The target is an immunity protein Imm33 domain-containing protein.

Target sequence: MNTFAQALSHALDRCIAARTVYNQGDAVGFLYREEPVFEHDSGWRFFSGEESDEYAADPANFTVCSVSEIVQANPAVAPLLEQPAGGAWEADGEGGFRTVDDWQPQD

Starting minibinder sequence: SLSKKEQLLIMLNRATAELDAARMAILAAMPLQGRVGYKRPLSKDEEKAYDKALKRVKEMVKLIKRTKEMYEEVEAEEAANN

Backbone model:
């Protein structure tokens, strides 16, 4: 894949990540997929899993970035990226992820 | 000097960065479905920034589309000449 194709793929495949993951380099410990809310949004949302409710309530603690940036730092999430919107997963403590049952997005 | 393809790559990367920044300004003014931030009243300066960000998103989405099209034209021209 050439450099332009990589840059285009990067531009067209966006997600939202907590700054604990994106800026501080914490491993992804919780993730979910929702319906896209902006053009090129994959619907993926990435968290360390240690965010307080107050931290998670502040949009300044989140950023838009590429899914590939998250996968590069967190290769264990890659098998989940084929999953449709509506699911949630948490780190299983063994280097992988397990489904979070009965999870529902809150308003 | 930069080739046409190199210039298009720079344009694409710049547009992507500006789009991310504009989207964050929009998201900061809107609640996401219960997972990030609660909306608070915007100041007048924040409202101006929000409106500017909406306009910038539209501009950058169009720029990405044009950049992709221009790159495809360059590739088609090179294929026809080889």
């Amino acid at each position: 894949m050439n450099t332009f194709a990589q840059a285009l793929s990067h531009a067209l495949d966006r997600c939202i990540a907590a700054r604990t993951v994106y800026n501080q380099g914490d491993a992804v410990g919780f993730l979910y997929r929702e319906e896209p809310v902006f053009e090129h949004d994959s619907g993926w949302r990435f968290f360390s899993g240690e965010e307080s409710d107050e931290y998670a309530a502040d949009p300044a603690n989140f950023t838009v970035c590429s899914v590939s940036e998250i996968v590069q730092a967190n290769p264990a999430v890659a098998p989940l990226l084929e999953q449709p919107a509506g699911g949630a997963w948490e780190a299983d403590g063994e280097g992988g992820f397990r489904t979070v049952d009965d999870w529902q997005p809150q308003d | 000097s930069l080739s046409k393809k190199e210039q298009l790559l720079i344009m694409l990367n710049r547009a992507t960065a500006e789009l991310d920044a504009a989207r964050m300004a929009i998201l900061a003014a809107m609640p996401l479905q219960g997972r990030v931030g609660y909306k608070r009243p915007l100041s007048k300066d924040e409202e101006k920034a929000y409106d500017k960000a909406l306009k910038r998103v539209k501009e950058m989405v169009k720029l990405i589309k044009r950049t992709k099209e221009m790159y495809e034209e360059v590739e088609a021209e090179e294929a026809a000449n080889n």

All structures and binding effects here come from computation, not experiment.

What happens when the binder takes D to I at position 20? D20, on its first helix, forms a salt bridge with target R14. The mutation is predicted to be deleterious, so the starting design remains the parent, the design each round builds on. No reliable binding pose emerges, plausibly because isoleucine cannot pair with the arginine's charge.

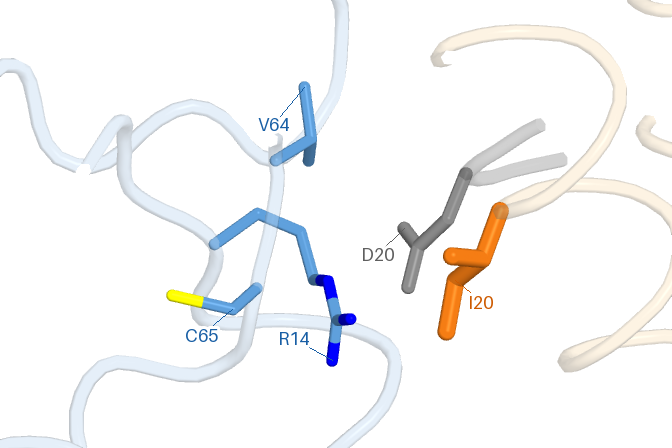
D to I at position 20, overlaid on the parent's pose near target R14, V64 and C65, with the old side chain gray, the new one orange and target residues blue. The close-ups each come from a single predicted structure, whose polar contacts are dashed; the description keeps to bonds found in a majority of the models.

How does the binder fare with L to W at position 8, V to L at 36 and G to N at 37? L8 grazes target F4, loop residue V36 grazes target A57, and G37 has no lasting contact. This variant is expected to be a much weaker binder and is dropped. It has no dependable pose, so added bulk and lost glycine flexibility are only guesses at the cause.

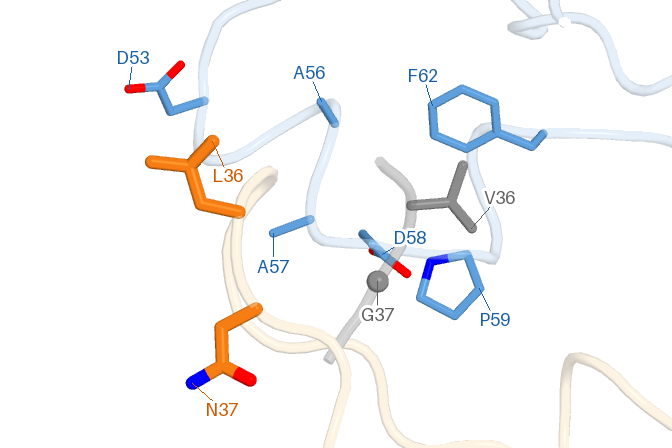
G to N at 37 and V to L at 36, overlaid on the parent's pose near target A56, A57 and D58.

What about Y to E at position 71? This tyrosine on the second helix rests against target F4. The mutation is predicted to be strongly deleterious, and the parent stays. The variant cannot be placed with confidence, probably because a charged carboxylate is a poor partner for a phenyl ring.

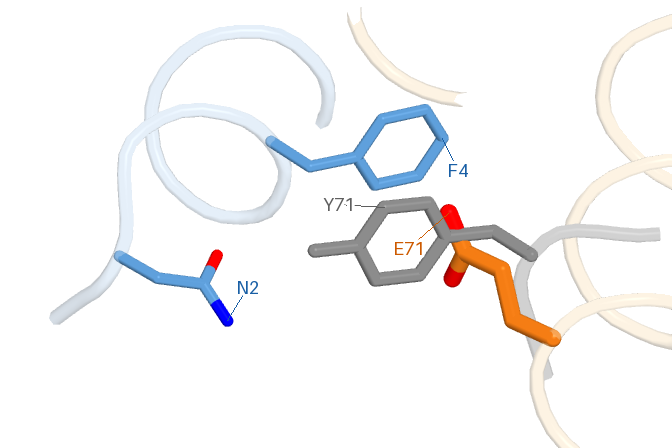
Y to E at 71, overlaid on the parent's pose beside target N2 and F4.

What does R to M at position 23 do? From the first helix, R23 lies against target F38 and V64 and hydrogen-bonds to the backbone of E39. The mutation is predicted to be beneficial, and the variant becomes the parent. The pose shifts, with M23 nestled among target R14, I16, F38, D41 and V64. Binder L19, L32 and R35 gain contacts with target F38, R45 and F30, respectively, while R35 loses its salt bridge to target E34 and binder V61 leaves target E39. A flexible, uncharged side chain likely suits this partly hydrophobic site better than a positive charge beside target R14.

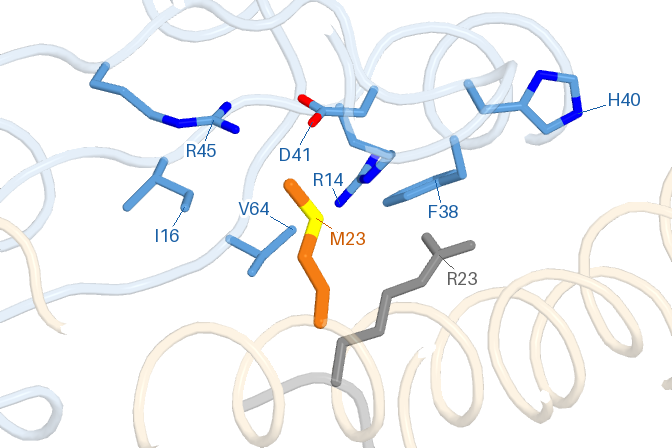
R to M at 23, among target R14, I16, F38, D41 and V64.

Does K to R at position 39 make a difference? This loop lysine touches target D107. The swap is predicted to be neutral and is not kept. R39 forms a salt bridge with target E34 and contacts Q106, including through a backbone hydrogen bond, perhaps just trading one set of contacts for another of similar worth.

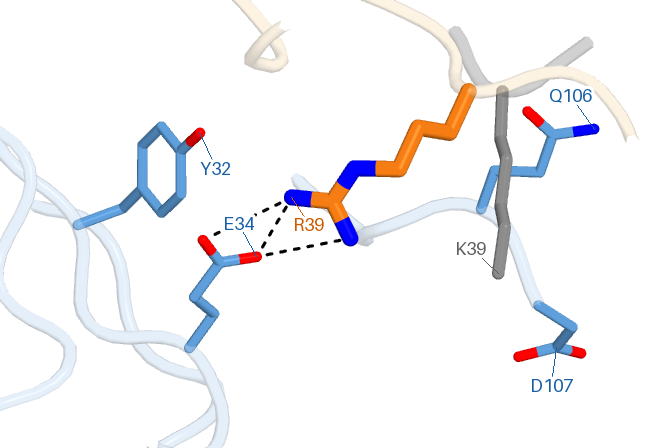
K to R at 39, with target E34, Q106 and D107.

What comes of L to I at position 27, Q to A at 33 and V to Q at 61? L27 touches target I16, P59 and F62, Q33 brushes target A56 and Q106, and V61 meets target F38 and H40. Together the mutations are predicted to be neutral, leaving the parent in place. A33 contacts target Y32 and P105, with a backbone hydrogen bond to Y32, and Q61 hydrogen-bonds to the target backbone at E39 and H40. However, I27 loses target F62 and binder L32 loses target R45, so gains and losses may cancel.

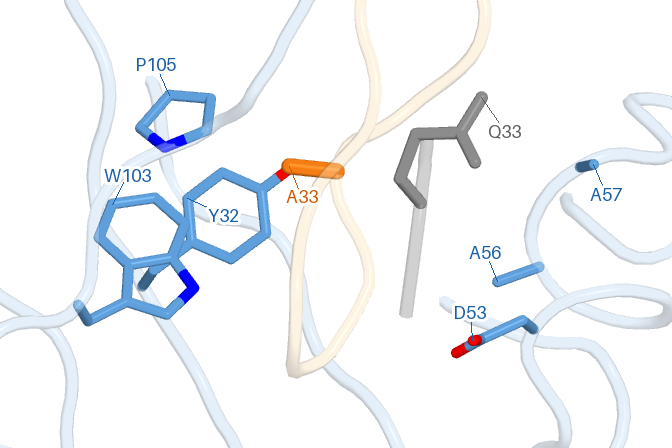
Q to A at 33, near target Y32, A56 and P105.

How about L to E at position 8, P to N at 31 and K to Q at 68? Binder L8 skims target F4, P31 touches target A57, and K68 leans on target L8. The result is expected to be a far weaker binder and is set aside. With no trustworthy pose, the cause is unclear, though a charge near target F4 or a loop loosened by losing proline could contribute.

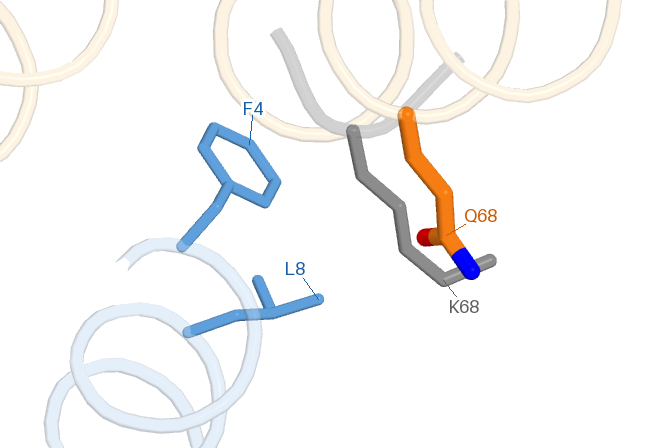
K to Q at 68, overlaid on the parent's pose near target F4 and L8.

What if a round combines L to P at position 12, M to F at 23 and L to I at 32? L12 sits against target F4, A7 and L8, M23 occupies the site around target I16 and F38, and L32 touches target I16, R45, F47 and F62. The set is predicted to be highly deleterious and is discarded. No convincing pose is found. Proline tends to break helices, making it a natural suspect, but the other two mutations also reshape well-packed side chains.

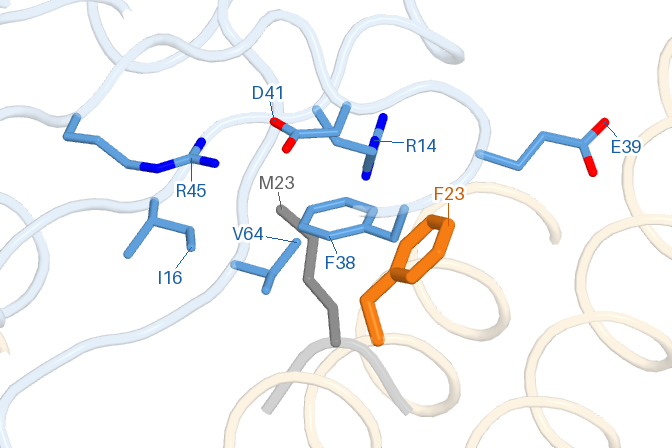
M to F at 23, among target R14, I16, F38 and V64.

And M to K at position 23, alone? The methionine contacts target R14, I16, F38, D41 and V64. A much weaker binder is expected, so M23 stays. The lysine variant has no reliable pose. Since methionine also outperforms arginine, the likely lesson is that this site disfavors positive charge, despite the nearby target D41.

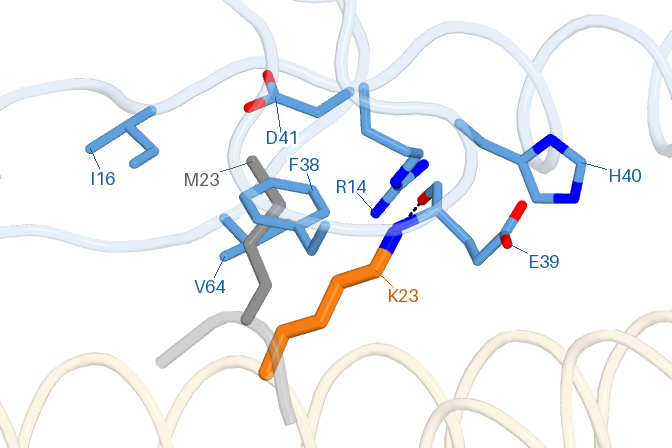
M to K at 23, with target R14, I16, F38 and D41.

Where do Q to A at position 33, K to R at 39 and V to A at 57 lead? Q33 lightly touches target A56 and Q106, K39 meets target D107, and V57 rests on target F38. The combination is predicted to be beneficial, and all three carry forward. A33 makes a backbone hydrogen bond to target Y32 and touches P105, while R39 pairs with target E34. Binder A57 still touches target F38, now joined by binder I26 and L54. The smaller alanine may let the helices close around that ring, though this round cannot credit any single mutation.

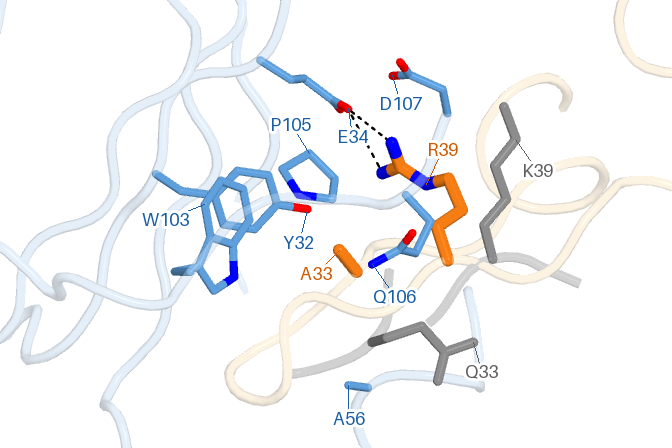
Q to A at 33 and K to R at 39, with target Y32, E34, P105 and D107.

What is the effect of M to F at position 30? This loop methionine has no persistent contact with the target. The variant is expected to be a stronger binder and takes over as parent. Binder F30 makes no persistent contact either, so the contacts do not explain the gain.

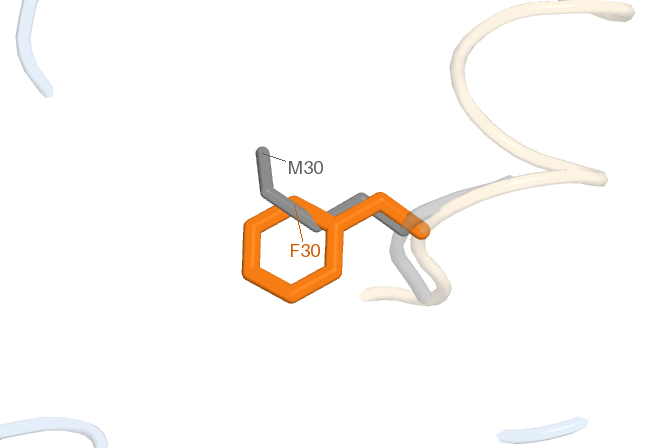
M to F at 30, with no target residue close enough to draw.

How do R to W at position 35, G to V at 37 and Y to V at 71 play out? R35 touches target F30 and V100, forms a salt bridge with E90 and makes a backbone hydrogen bond to W103. G37 bonds backbone to backbone with target Q106, and Y71 lies on target F4. The trio is predicted to be strongly deleterious and goes no further. In a shifted pose, W35 moves to target Y32, F47, A56 and W103, binder V37 turns to target E34, and V71 touches target F4 and L8. The first helix loses contacts with target F4, A7 and A11, suggesting that the disruption spreads well beyond the mutated sites.

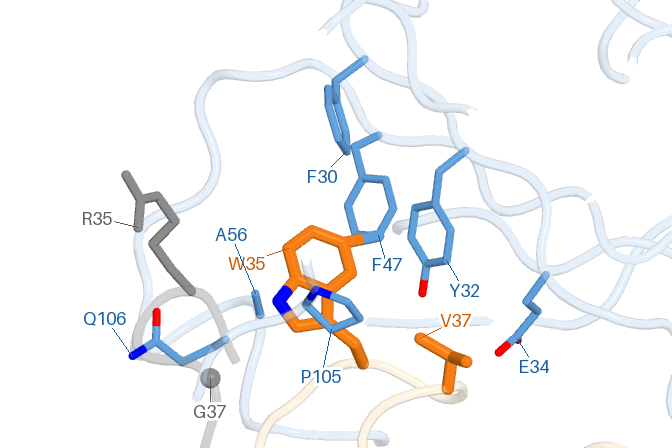
R to W at 35 and G to V at 37 near target F30, Y32, E34 and Q106, with the parent overlaid on the new pose.

What follows from D to K at position 20, M to L at 24 and L to W at 54? D20 pairs with target R14 and touches V64, M24 covers target F62, T63 and V64, and L54 meets target V37 and F38. The expected result is a much weaker binder, so the parent is unchanged. K20 loses the salt bridge, L24 loses target F62, and W54 loses target F38 while hydrogen-bonding to the backbone of target V37. Repulsion between K20 and target R14 is a plausible contributor, consistent with the first round's preference for aspartate.

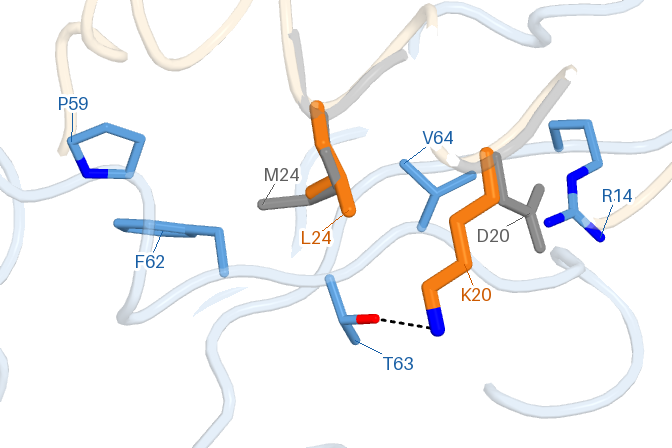
M to L at 24 and D to K at 20, with target R14, F62, T63 and V64.

What does A to Y at position 33 bring? The alanine touches target W103 and P105 and makes a backbone hydrogen bond to Y32. The mutation is predicted to be deleterious, and the parent stands. Y33 keeps those contacts, adds packing against target Y32, E34 and Q106, and hydrogen-bonds to D107. Binder R39 also gains a salt bridge to target D107, while binder P31 loses target A57. The mostly richer contacts do not account for the outcome.

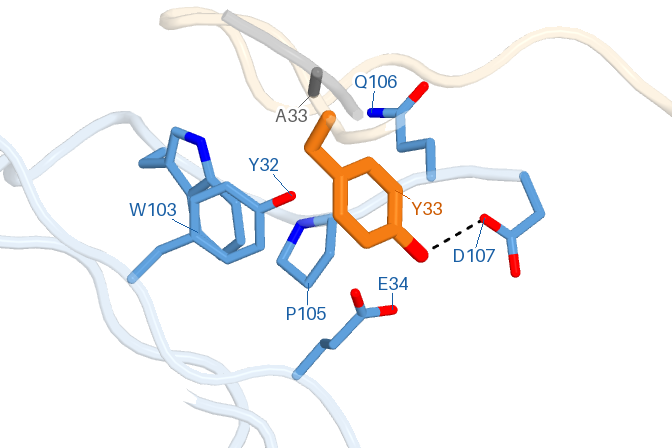
A to Y at 33, with target Y32, E34, Q106 and D107.

What if A to Y at position 33 comes with A to V at 29 and T to I at 67? A33 contacts target Y32, W103 and P105, A29 has no stable target partner, and T67 touches target F4. This set is predicted to be beneficial and gives the new parent. Y33 makes much the same contacts as in the previous round, V29 still lacks a partner, and I67 stays on target F4. The binder's loop loses some contacts at P31, R35 and P41. Since the tyrosine alone is unfavorable, the gain presumably depends on one or both companions, perhaps through isoleucine offering F4 a more hydrophobic surface.

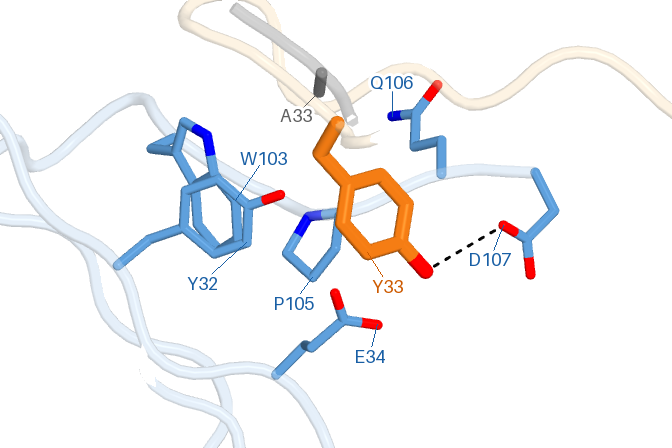
A to Y at 33, beside target Y32, W103, P105 and D107.

How does the design respond to L to Y at position 8, L to I at 27 and R to F at 35? Binder L8 grazes target F4, L27 touches target I16, P59 and F62, and R35 lies on target F30 while pairing with E90. The variant is expected to be a far weaker binder and is not kept. Y8 still only grazes F4, I27 retains just I16, and F35 moves to target E34 and V37. Binder Y33 also loses its hydrogen bond to target D107. Both aromatic replacements of R35 forfeit the E90 salt bridge, which may matter, though neither is tested alone.

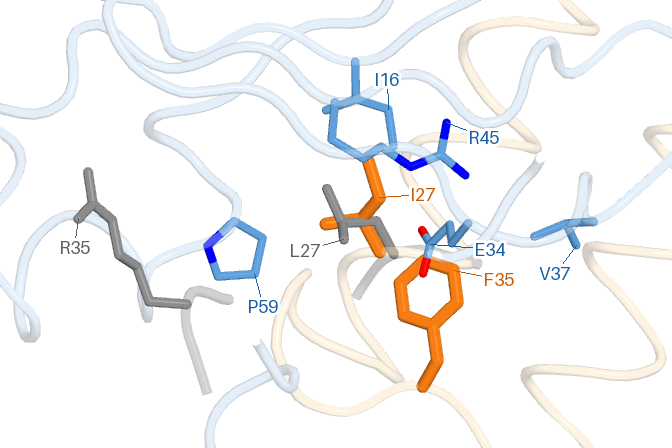
R to F at 35 and L to I at 27 near target I16, E34, V37 and P59, with the parent overlaid on the new pose.

The best design overall carries R to M at 23, A to V at 29, M to F at 30, Q to Y at 33 (by way of A), K to R at 39, V to A at 57 and T to I at 67. It is expected to be a much stronger binder than the starting design, and its modelled interface is confident.

Final sequence: SLSKKEQLLIMLNRATAELDAAMMAILAVFPLYGRVGYRRPLSKDEEKAYDKALKRAKEMVKLIKRIKEMYEEVEAEEAANN

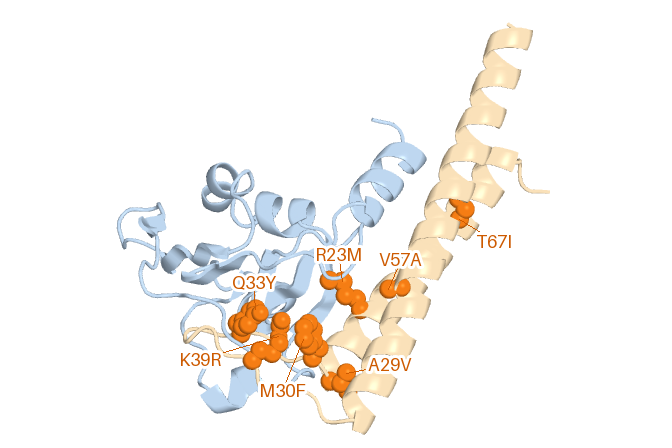
The final complex, with the target pale blue, the binder pale orange and the side chains that differ from the start as orange spheres.

So what does this target want? The predictions favor hydrophobic cover for two patches. Binder L9, L12, T16, I67, K68 and Y71 pack around the target helix bearing F4, L8 and A11. Binder M23, M24, L27 and L32 cover the surface around target I16, F62 and V64, while L19, I26, L54, A57 and V61 surround the adjoining target F38. The clearest preference is at position 23, for flexible, uncharged methionine.

Around these patches, the predictions favor an acid at position 20 for target R14. The best design also has arginines at 35 and 39 for target E90 and E34, and loop backbone hydrogen bonds from 33, 34 and 37 to target Y32, W103 and Q106. Phenylalanine is favored at 30 for reasons the contacts do not reveal.

The predictions argue against positive charge at 23, glutamate at 71, removing the acid at 20, and swapping alanine for tyrosine at 33 on its own. Proline at 12 and aromatic residues at 35 also look risky, although that evidence comes only from combined mutations.